Student: The target is the Fic-like C-terminal domain-containing protein (Fic stands for filamentation induced by cAMP), or perhaps one domain of it. Its site mixes acidic, basic and greasy side chains across helices, strands and loops. How can an antibody Fv suit them all?

The target sequence is: MIDEVTAVEGAPDVTDQVGTKQGLSKEQVDLLQTCVEEAPITRLMNVAGRSNRTKFRAAVLNPLLDSGLIEMTQPDSPRSPTQKYRLTALGKQILAKNKG

The starting Fv is: VH: QVQLQQPGAELVKPGASVKLSCKASGYYAQYLHLHWVKQRPGHGLEWIGEIDIHNGKTNYNEKIQKKATLTADKSSSTAFMQLSSLTSEDSAVYYCARSVNKTVFLVWGAGTTVTVSS VL: DILLTQSPAILSVSPGERVSFSCRASQSVGESLHWYQQRTNGSPRLLIKYIDELESGIPSRFSGSGSGTDFTLSINSVESEDIANYYCQQGKKGLITFGSGTKLEIK

This is the structural model for those sequences.
């Protein structure tokens, strides 16, 4: 089943390139699954196959945070060496729909 | 993308109450945390409080909690703020805003201008 | 309560000049310090999050710096469209405070 979302009608997702629906790539789904339990950035980078921390934050991590799918366990100290990321209530809902 | 829609203006009399609305649009808008911010003419921004649309839980700035009551209608993805016992000090623009990471206001409504005039 | 004091209240500069806005917190806010621009009759607009992270779509002439209790927003070459009020904001432990604001005027 393919769901399309248009940005013009106030829908939150846009079709990006090929076959995308709900705005979640396979990489994003894998990262959400990793965040079912709290995960440090190094684990998320490993799951995504990315080694450049700055580029990973800008291109991958920040979009997930800004969409409200994941959250920091220490939101007042985003650069903390003990920082971890976990699913929000929305992230759990989105992941559950993706598994069904 | 999330958008927040507010009515432009409300004219009310002293002593009355007013209920301001902020309608969120976009997928999963019913899961948003929305904040309310007051700005009197010539003044800065003052945080009033926040509400989780999904479960109705609120968190208020204690100094103004007695003035404002926040509610939400999950089915319409709309947050409401009721201001009671209005005085001229309540004349202001009232913004709603969506936070991300609990602390960053990424999306703002256009604001509702409330004028309290006898 | 964490108070944010911005100084000066008004900055008046010529186009092309570098300008800096000061925000001082009464106690540490960690990295939960963000900057907003508000043009006349407009809504606030996020410029900088977490001290120094430029928000997508914001011109690169804007930058942020600081740590602890002292924070700075800078515009390295002011343009006429930058006429606005600028506010810092903290959100430590989910309690939100805005700074008093600094108005930027162009001579």
């Amino acid at each position: 089943m393919i769901d399309e979302v248009t940005a013009v009608e106030g829908a939150p997702d846009v079709t990006d390139q090929v076959g995308t629906k709900q705005g979640l790539s396979k990489e994003q789904v894998d990262l959400l699954q990793t965040c079912v339990e709290e995960a440090p950035i190094t684990r998320l980078m490993n799951v995504a196959g990315r080694s450049n921390r700055t580029k990973f934050r800008a291109a991958v991590l920040n979009p997930l945070l800004d969409s409200g799918l994941i959250e920091m366990t220490q939101p007042d100290s985003p650069r903390s060496p003990t920082q971890k990321y976990r699913l929000t209530a929305l992230g759990k809902q989105i992941l559950a729909k993706n598994k069904g | 993308q999330v958008q927040l829609q507010q009515p432009g203006a409300e004219l009310v009399k002293p002593g009355a109450s007013v209920k301001l609305s902020c309608k969120a649009s976009g997928y999963y808008a019913q899961y948003l945390h929305l904040h309310w911010v007051k700005q009197r003419p010539g003044h800065g921004l003052e945080w009033i409080g926040e509400i989780d649309i999904h479960n109705g839980k609120t968190n208020y700035n204690e100094k103004i909690q007695k003035k404002a009551t926040l509610t939400a209608d999950k089915s319409s993805s709309t947050a409401f703020m009721q201001l009671s016992s209005l005085t001229s000090e309540d004349s202001a623009v009232y913004y709603c805003a969506r936070s991300v990471n609990k602390t960053v206001f990424l999306v703002w409504g256009a604001g509702t201008t409330v004028t309290v005039s006898s | 309560d964490i108070l944010l004091t911005q100084s000066p209240a008004i900055l008046s500069v010529s186009p092309g000049e570098r300008v800096s806005f000061s925000c001082r917190a009464s106690q540490s806010v960690g990295e939960s310090l963000h900057w907003y621009q508000q043009r006349t009759n407009g809504s606030p607009r996020l410029l900088i999050k977490y001290i120094d992270e430029l928000e997508s779509g914001i011109p690169s002439r804007f930058s942020g710096s600081g740590s602890g209790t002292d924070f700075t927003l800078s515009i390295n070459s002011v343009e006429s469209e930058d006429i606005a009020n600028y506010y810092c904001q903290q959100g430590k432990k989910g309690l939100i405070t805005f700074g008093s604001g600094t108005k930027l005027e162009i001579k």

Tutor: We can ask edit by edit, comparing each mutant with the template, the best design so far. All structures and outcomes here are model predictions, and experiments might disagree. Numbering is sequential along each chain. HC and LC mark the binder's heavy and light chains; unmarked residues are the target's.

Student: LC Lys93, in CDR-L3, hydrogen-bonds to Asp76 through its backbone. Tighter or looser binding after LC Lys93Asn?

Tutor: Tighter, by prediction, so this becomes the template. The backbone bond stays while the pose shifts: HC Lys102 meets Pro75, and HC Tyr28 loses its hydrogen bond to Lys97. The benefit may be indirect.

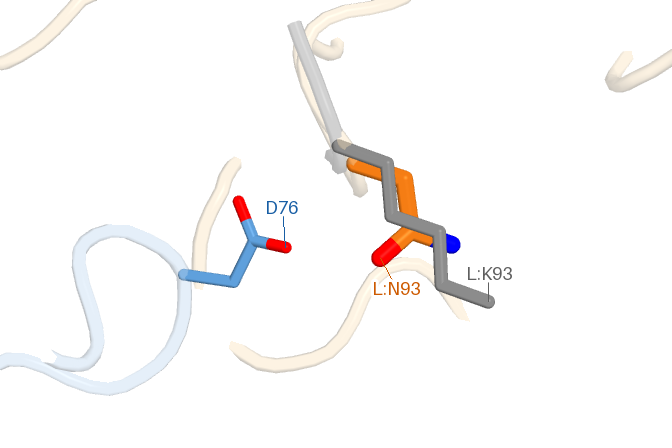
LC Lys93Asn beside Asp76, with the old side chain gray, the new one orange and target residues blue. Throughout, dashed lines are the polar contacts of just the one model drawn; the description keeps to bonds found in a majority of the models.

Student: LC Glu31 bonds to Asp76 and pairs with Arg79, LC Tyr50 lies against Met72 and Pro78, and LC Lys92 touches Asp76. Would LC Glu31Tyr/Tyr50Arg/Lys92Leu disrupt binding?

Tutor: Yes, severely, with no reliable pose predicted. Removing an acid and adding a base near Arg79 could be responsible, but the edits can't be separated.

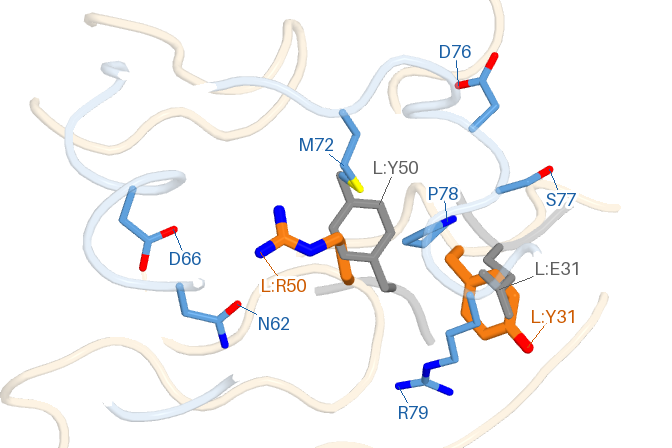
LC Glu31Tyr/Tyr50Arg with Asn62, Asp66, Met72 and the Asp76 to Arg79 loop.

Student: HC Val100, in CDR-H3, rests against Asp66. How does HC Val100Glu compare with the template?

Tutor: Its predicted affinity falls far short, and its placement is uncertain. A longer, acidic side chain probably clashes with the like charge of Asp66.

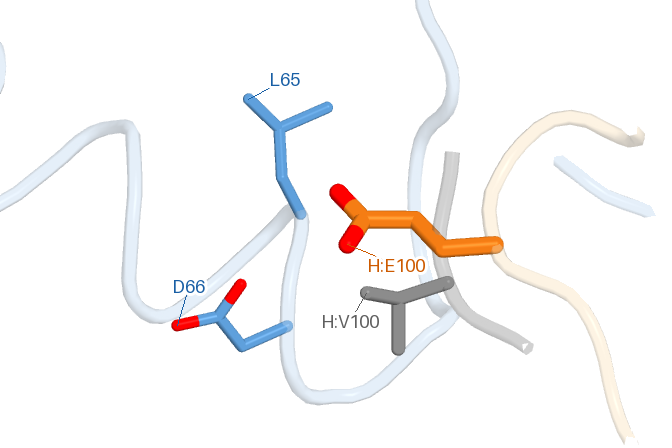
HC Val100Glu near Leu65 and Asp66.

Student: HC Tyr31, in CDR-H1, covers Ala89, Leu90 and Gln93, hydrogen-bonding to the last. Will HC Tyr31Phe bind worse?

Tutor: No, about equally in the model, so we keep tyrosine. Phenylalanine loses the bond but covers the same helical patch, suggesting that the ring matters more than the hydroxyl.

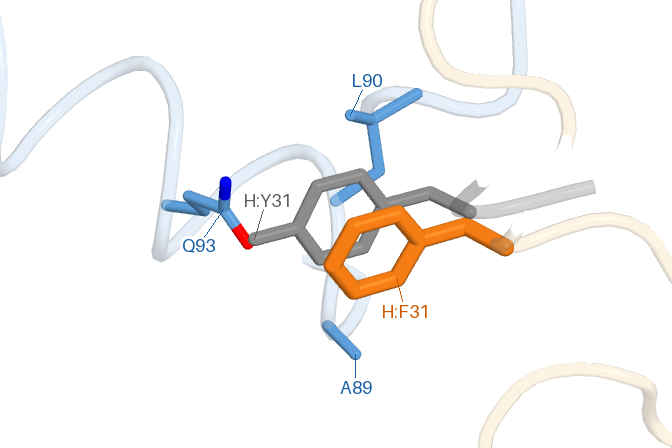
HC Tyr31Phe against Ala89, Leu90 and Gln93.

Student: HC Asn101, in CDR-H3, touches Met72. Tighter or looser after HC Asn101Leu?

Tutor: Much looser, as computed. Leucine contacts Leu65 instead, and HC Arg98 loses its bond to the Asp66 backbone. Despite its greasy neighbours, this spot may prefer a polar group.

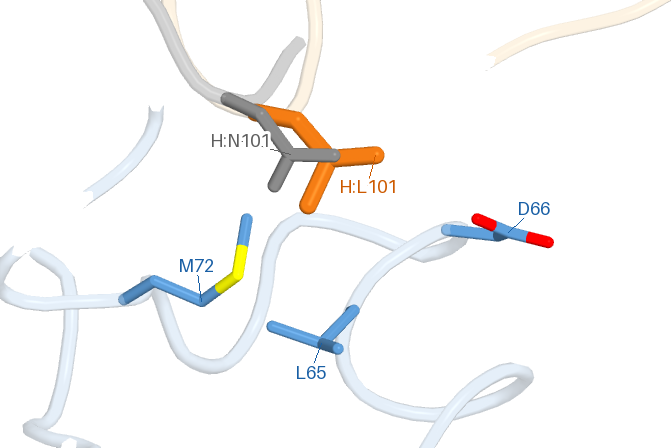
HC Asn101Leu with Leu65, Asp66 and Met72.

Student: LC Asn93 holds that backbone bond to Asp76. Would LC Asn93Tyr disrupt binding?

Tutor: Yes, predicted binding weakens. The bond survives, but the pose moves and HC Lys102 leaves Pro75. The ring may be awkward to accommodate.

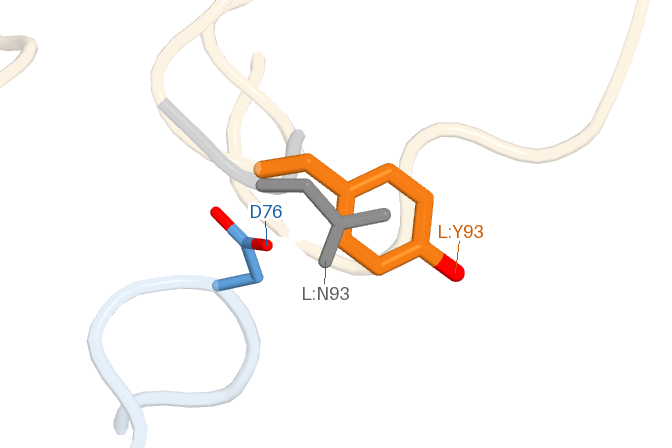
LC Asn93Tyr beside Asp76.

Student: How does LC Asn93Ile, at the same Asp76 contact, compare?

Tutor: It falls far short in predicted affinity, without a dependable pose. Asparagine beats lysine, tyrosine and isoleucine here, perhaps because a small polar residue suits the loop's shape.

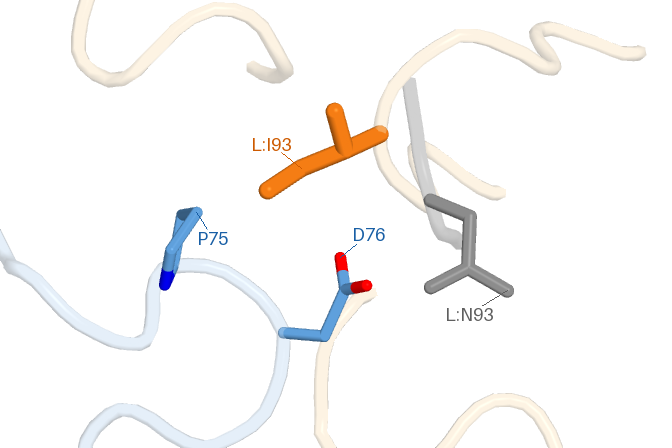
LC Asn93Ile near Pro75 and Asp76.

Student: LC Gly30, in CDR-L1, only grazes Asp76. Will LC Gly30Asp bind worse?

Tutor: No, better, the model says, making it the new template. The aspartate nestles against Asp76 despite their like charges, and LC Ser32 gains a hydrogen bond to Asp76, while HC Lys102 slips off Pro75. Replacing flexible glycine may steady the loop enough to outweigh repulsion.

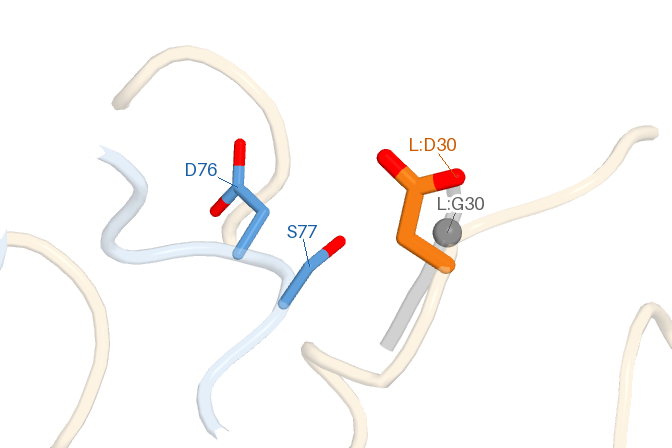
LC Gly30Asp with Asp76 and Ser77.

Student: Back to HC Val100, against Asp66. Tighter or looser after HC Val100His?

Tutor: Far looser, by prediction. Histidine touches Leu65 and bonds to its backbone, and HC Asn101 gains contacts, but LC Tyr50 loses its bond to the Pro75 backbone. The larger residue may unsettle the fit.

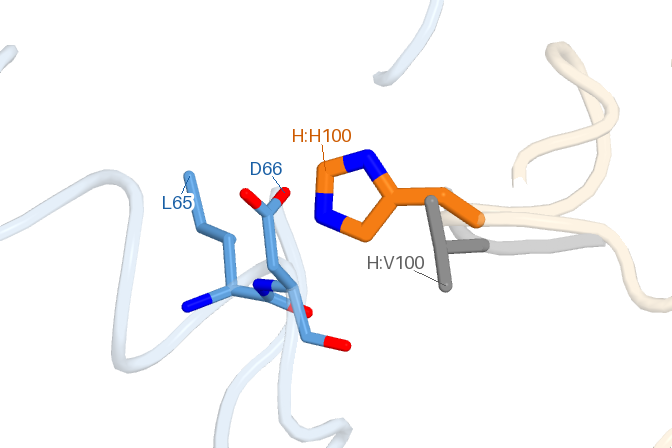
HC Val100His near Leu65 and Asp66, with the old binder laid onto the new pose.

Student: LC Gly91, in CDR-L3, hardly reaches Asp76. Would LC Gly91His disrupt binding?

Tutor: No, modelled binding looks undisturbed, and the template stays. Histidine hydrogen-bonds to Asp76, but LC Lys92 and LC Asn93 let go of it, and HC Leu106 leaves Asp66. Gains and losses seem to cancel.

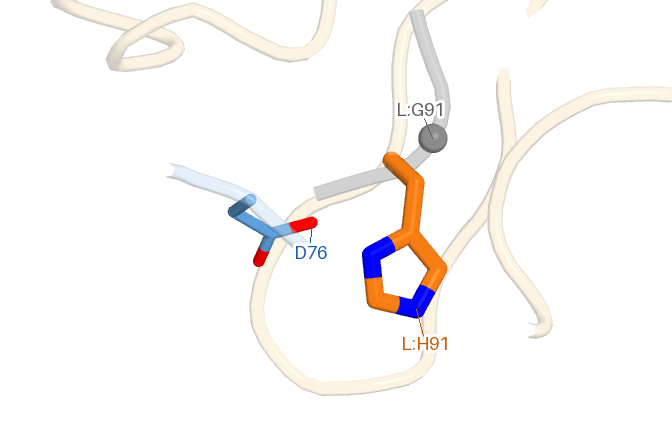
LC Gly91His beside Asp76.

Student: HC Tyr28 lies on Leu90 and Ile94, HC Tyr31 on Ala89 and Leu90, and LC Glu53 pairs with Arg79. How does HC Tyr28Met/Tyr31Glu/LC Glu53Asp compare?

Tutor: Predicted affinity falls far short, and no convincing pose emerges. Stripping both rings from a greasy patch is a plausible cause, though the shortened acid could contribute.

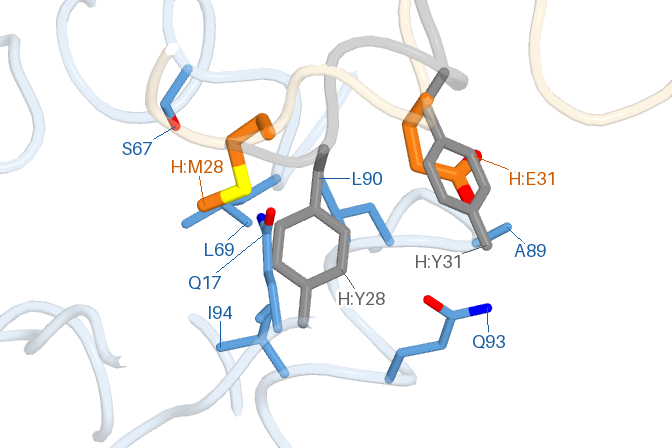
HC Tyr28Met/Tyr31Glu with nearby residues including Ala89, Leu90, Gln93 and Ile94.

Student: LC Asp52, in CDR-L2, forms a salt bridge with Arg79. Will LC Asp52Ser bind worse?

Tutor: Yes, much worse in the model. Serine makes no lasting target contact. This bridge seems important even though other binder acids also reach Arg79.

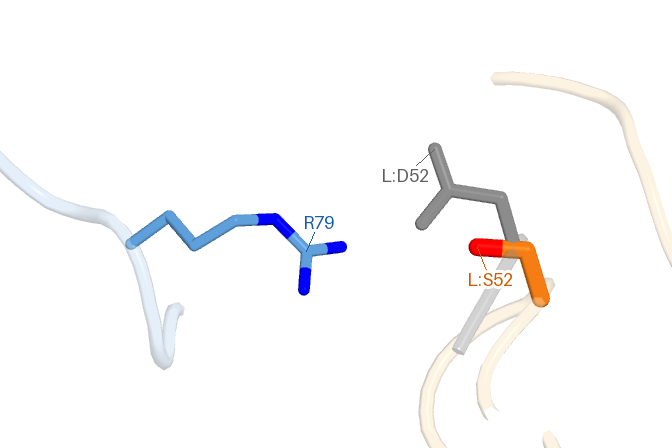
LC Asp52Ser near Arg79.

Student: HC Tyr27 brushes Lys21 and Gln22, HC Lys102 brushes Pro75, and framework LC Lys49 pairs with Asp66. Tighter or looser after HC Tyr27His/Lys102Glu/LC Lys49Met?

Tutor: Far looser, as predicted, with no trustworthy pose. Losing two positive charges near an acidic surface may hurt, but no single edit can be blamed.

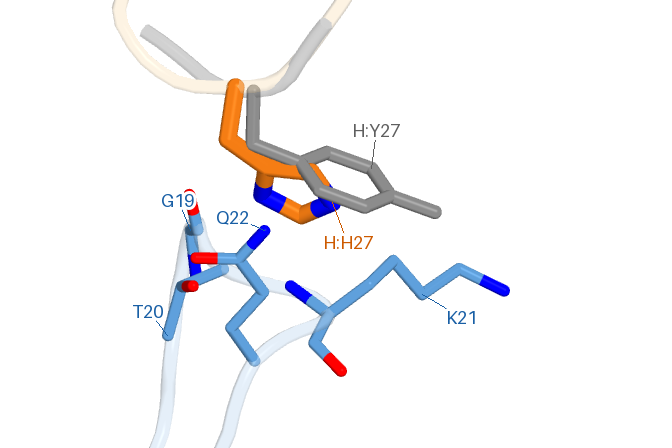
HC Tyr27His near Gly19 to Gln22, with the mutant laid onto the earlier design's pose.

Student: HC Val100 still sits on Asp66. Would HC Val100Arg disrupt binding?

Tutor: Yes, predicted binding drops, though less than with glutamate or histidine. Arginine lies along Asp66 and Ser67 without a salt bridge, while LC Glu53 loses Arg79 and LC Tyr50 its Pro75 bond. All three larger replacements lose, so size probably matters here.

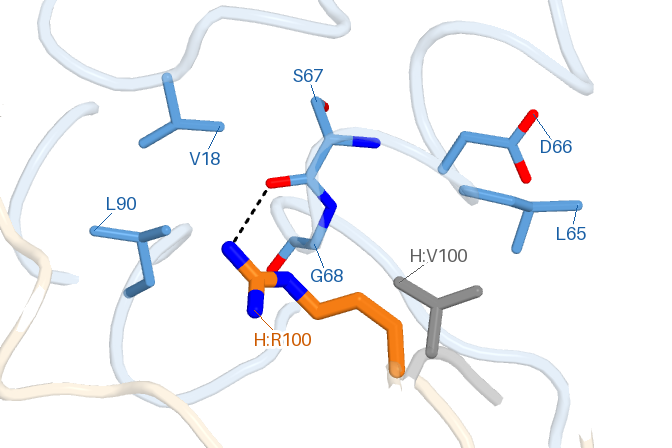
HC Val100Arg near Leu65 to Gly68, with the old binder laid onto the new pose.

Student: How does LC Asp52Trp, at the salt bridge to Arg79, compare?

Tutor: It falls short in computed affinity, though less than serine. Tryptophan leans on Arg79, which may partly compensate for the missing charge.

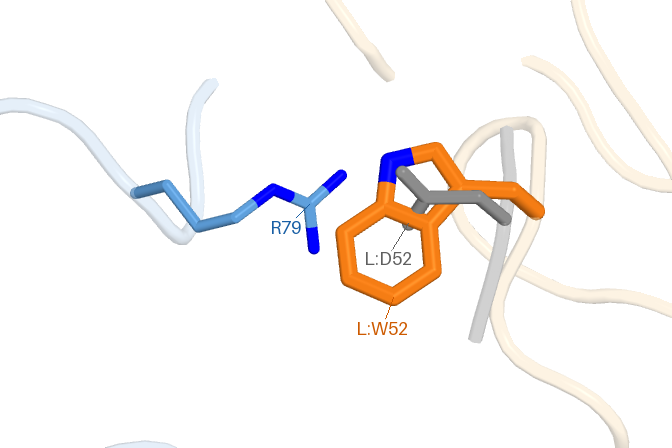
LC Asp52Trp beside Arg79.

Student: HC Thr103 skims Pro75 and Asp76, while LC Lys49 and LC Asp52 pair with Asp66 and Arg79 respectively. Will HC Thr103Ile/LC Lys49Ser/Asp52Gln bind worse?

Tutor: Yes, far worse, by prediction. Isoleucine settles on Pro75, but serine has no stable contact and glutamine scarcely reaches Arg79. The lost salt bridges likely outweigh the added packing.

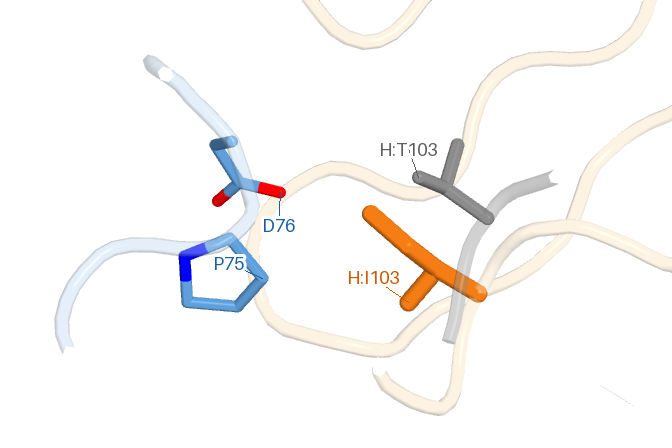
HC Thr103Ile near Pro75 and Asp76.

Student: HC Asn101 touches Met72, HC Leu106 touches Asp66, and LC Glu55 puts a like charge near Asp66. Tighter or looser after HC Asn101Gln/Leu106Arg/LC Glu55Gln?

Tutor: Tighter in the model, so all three carry forward. HC Gln101 hydrogen-bonds to the backbones of Leu65, Ile70 and Met72. HC Arg106 forms a salt bridge with Asp66, and LC Gln55 removes the nearby negative charge. Some bonds go, including those from LC Ser32 to Asp76. Longer polar reach and better charge matching could both help, but the credit can't be divided.

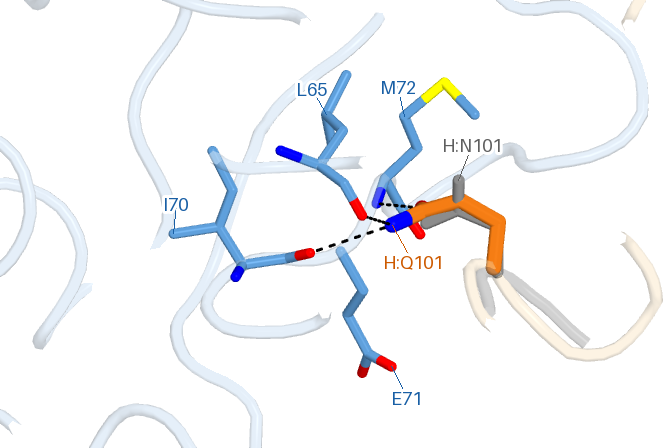
HC Asn101Gln with Leu65, Ile70, Glu71 and Met72, with the old binder laid onto the new pose.

Student: Which design is best overall?

Tutor: That one, combining HC Asn101Gln/Leu106Arg with LC Gly30Asp/Glu55Gln/Lys93Asn. It is predicted to bind far better than the start, with a confidently modelled interface.

Its sequence is: VH: QVQLQQPGAELVKPGASVKLSCKASGYYAQYLHLHWVKQRPGHGLEWIGEIDIHNGKTNYNEKIQKKATLTADKSSSTAFMQLSSLTSEDSAVYYCARSVQKTVFRVWGAGTTVTVSS VL: DILLTQSPAILSVSPGERVSFSCRASQSVDESLHWYQQRTNGSPRLLIKYIDELQSGIPSRFSGSGSGTDFTLSINSVESEDIANYYCQQGKNGLITFGSGTKLEIK

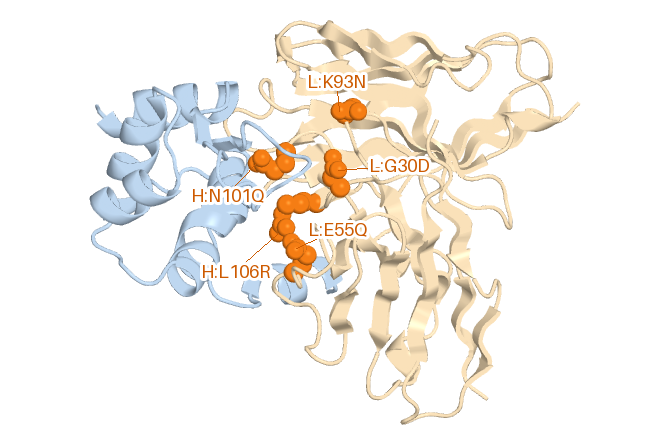
The final complex, target pale blue and binder pale orange, with side chains that differ from the start as orange spheres.

Student: So what does this target want?

Tutor: The predictions favor acids around Arg79, with the clearest evidence for LC Asp52, alongside LC Glu31 and LC Glu53. Around Asp66, the best design places positive LC Lys49 and HC Arg106, neutral LC Gln55 and compact HC Val100. HC Gln101 offers an amide to the target's exposed backbone, and the rings of HC Tyr28 and HC Tyr31 cover the Leu90 helix. The Asp76 loop favors small polar neighbours, LC Asp30 and LC Asn93, with LC Tyr50 against Met72 and Pro78.

They argue against larger residues at HC 100, leucine at HC 101, bulky or greasy ones at LC 93, and giving up the salt bridge at LC 52.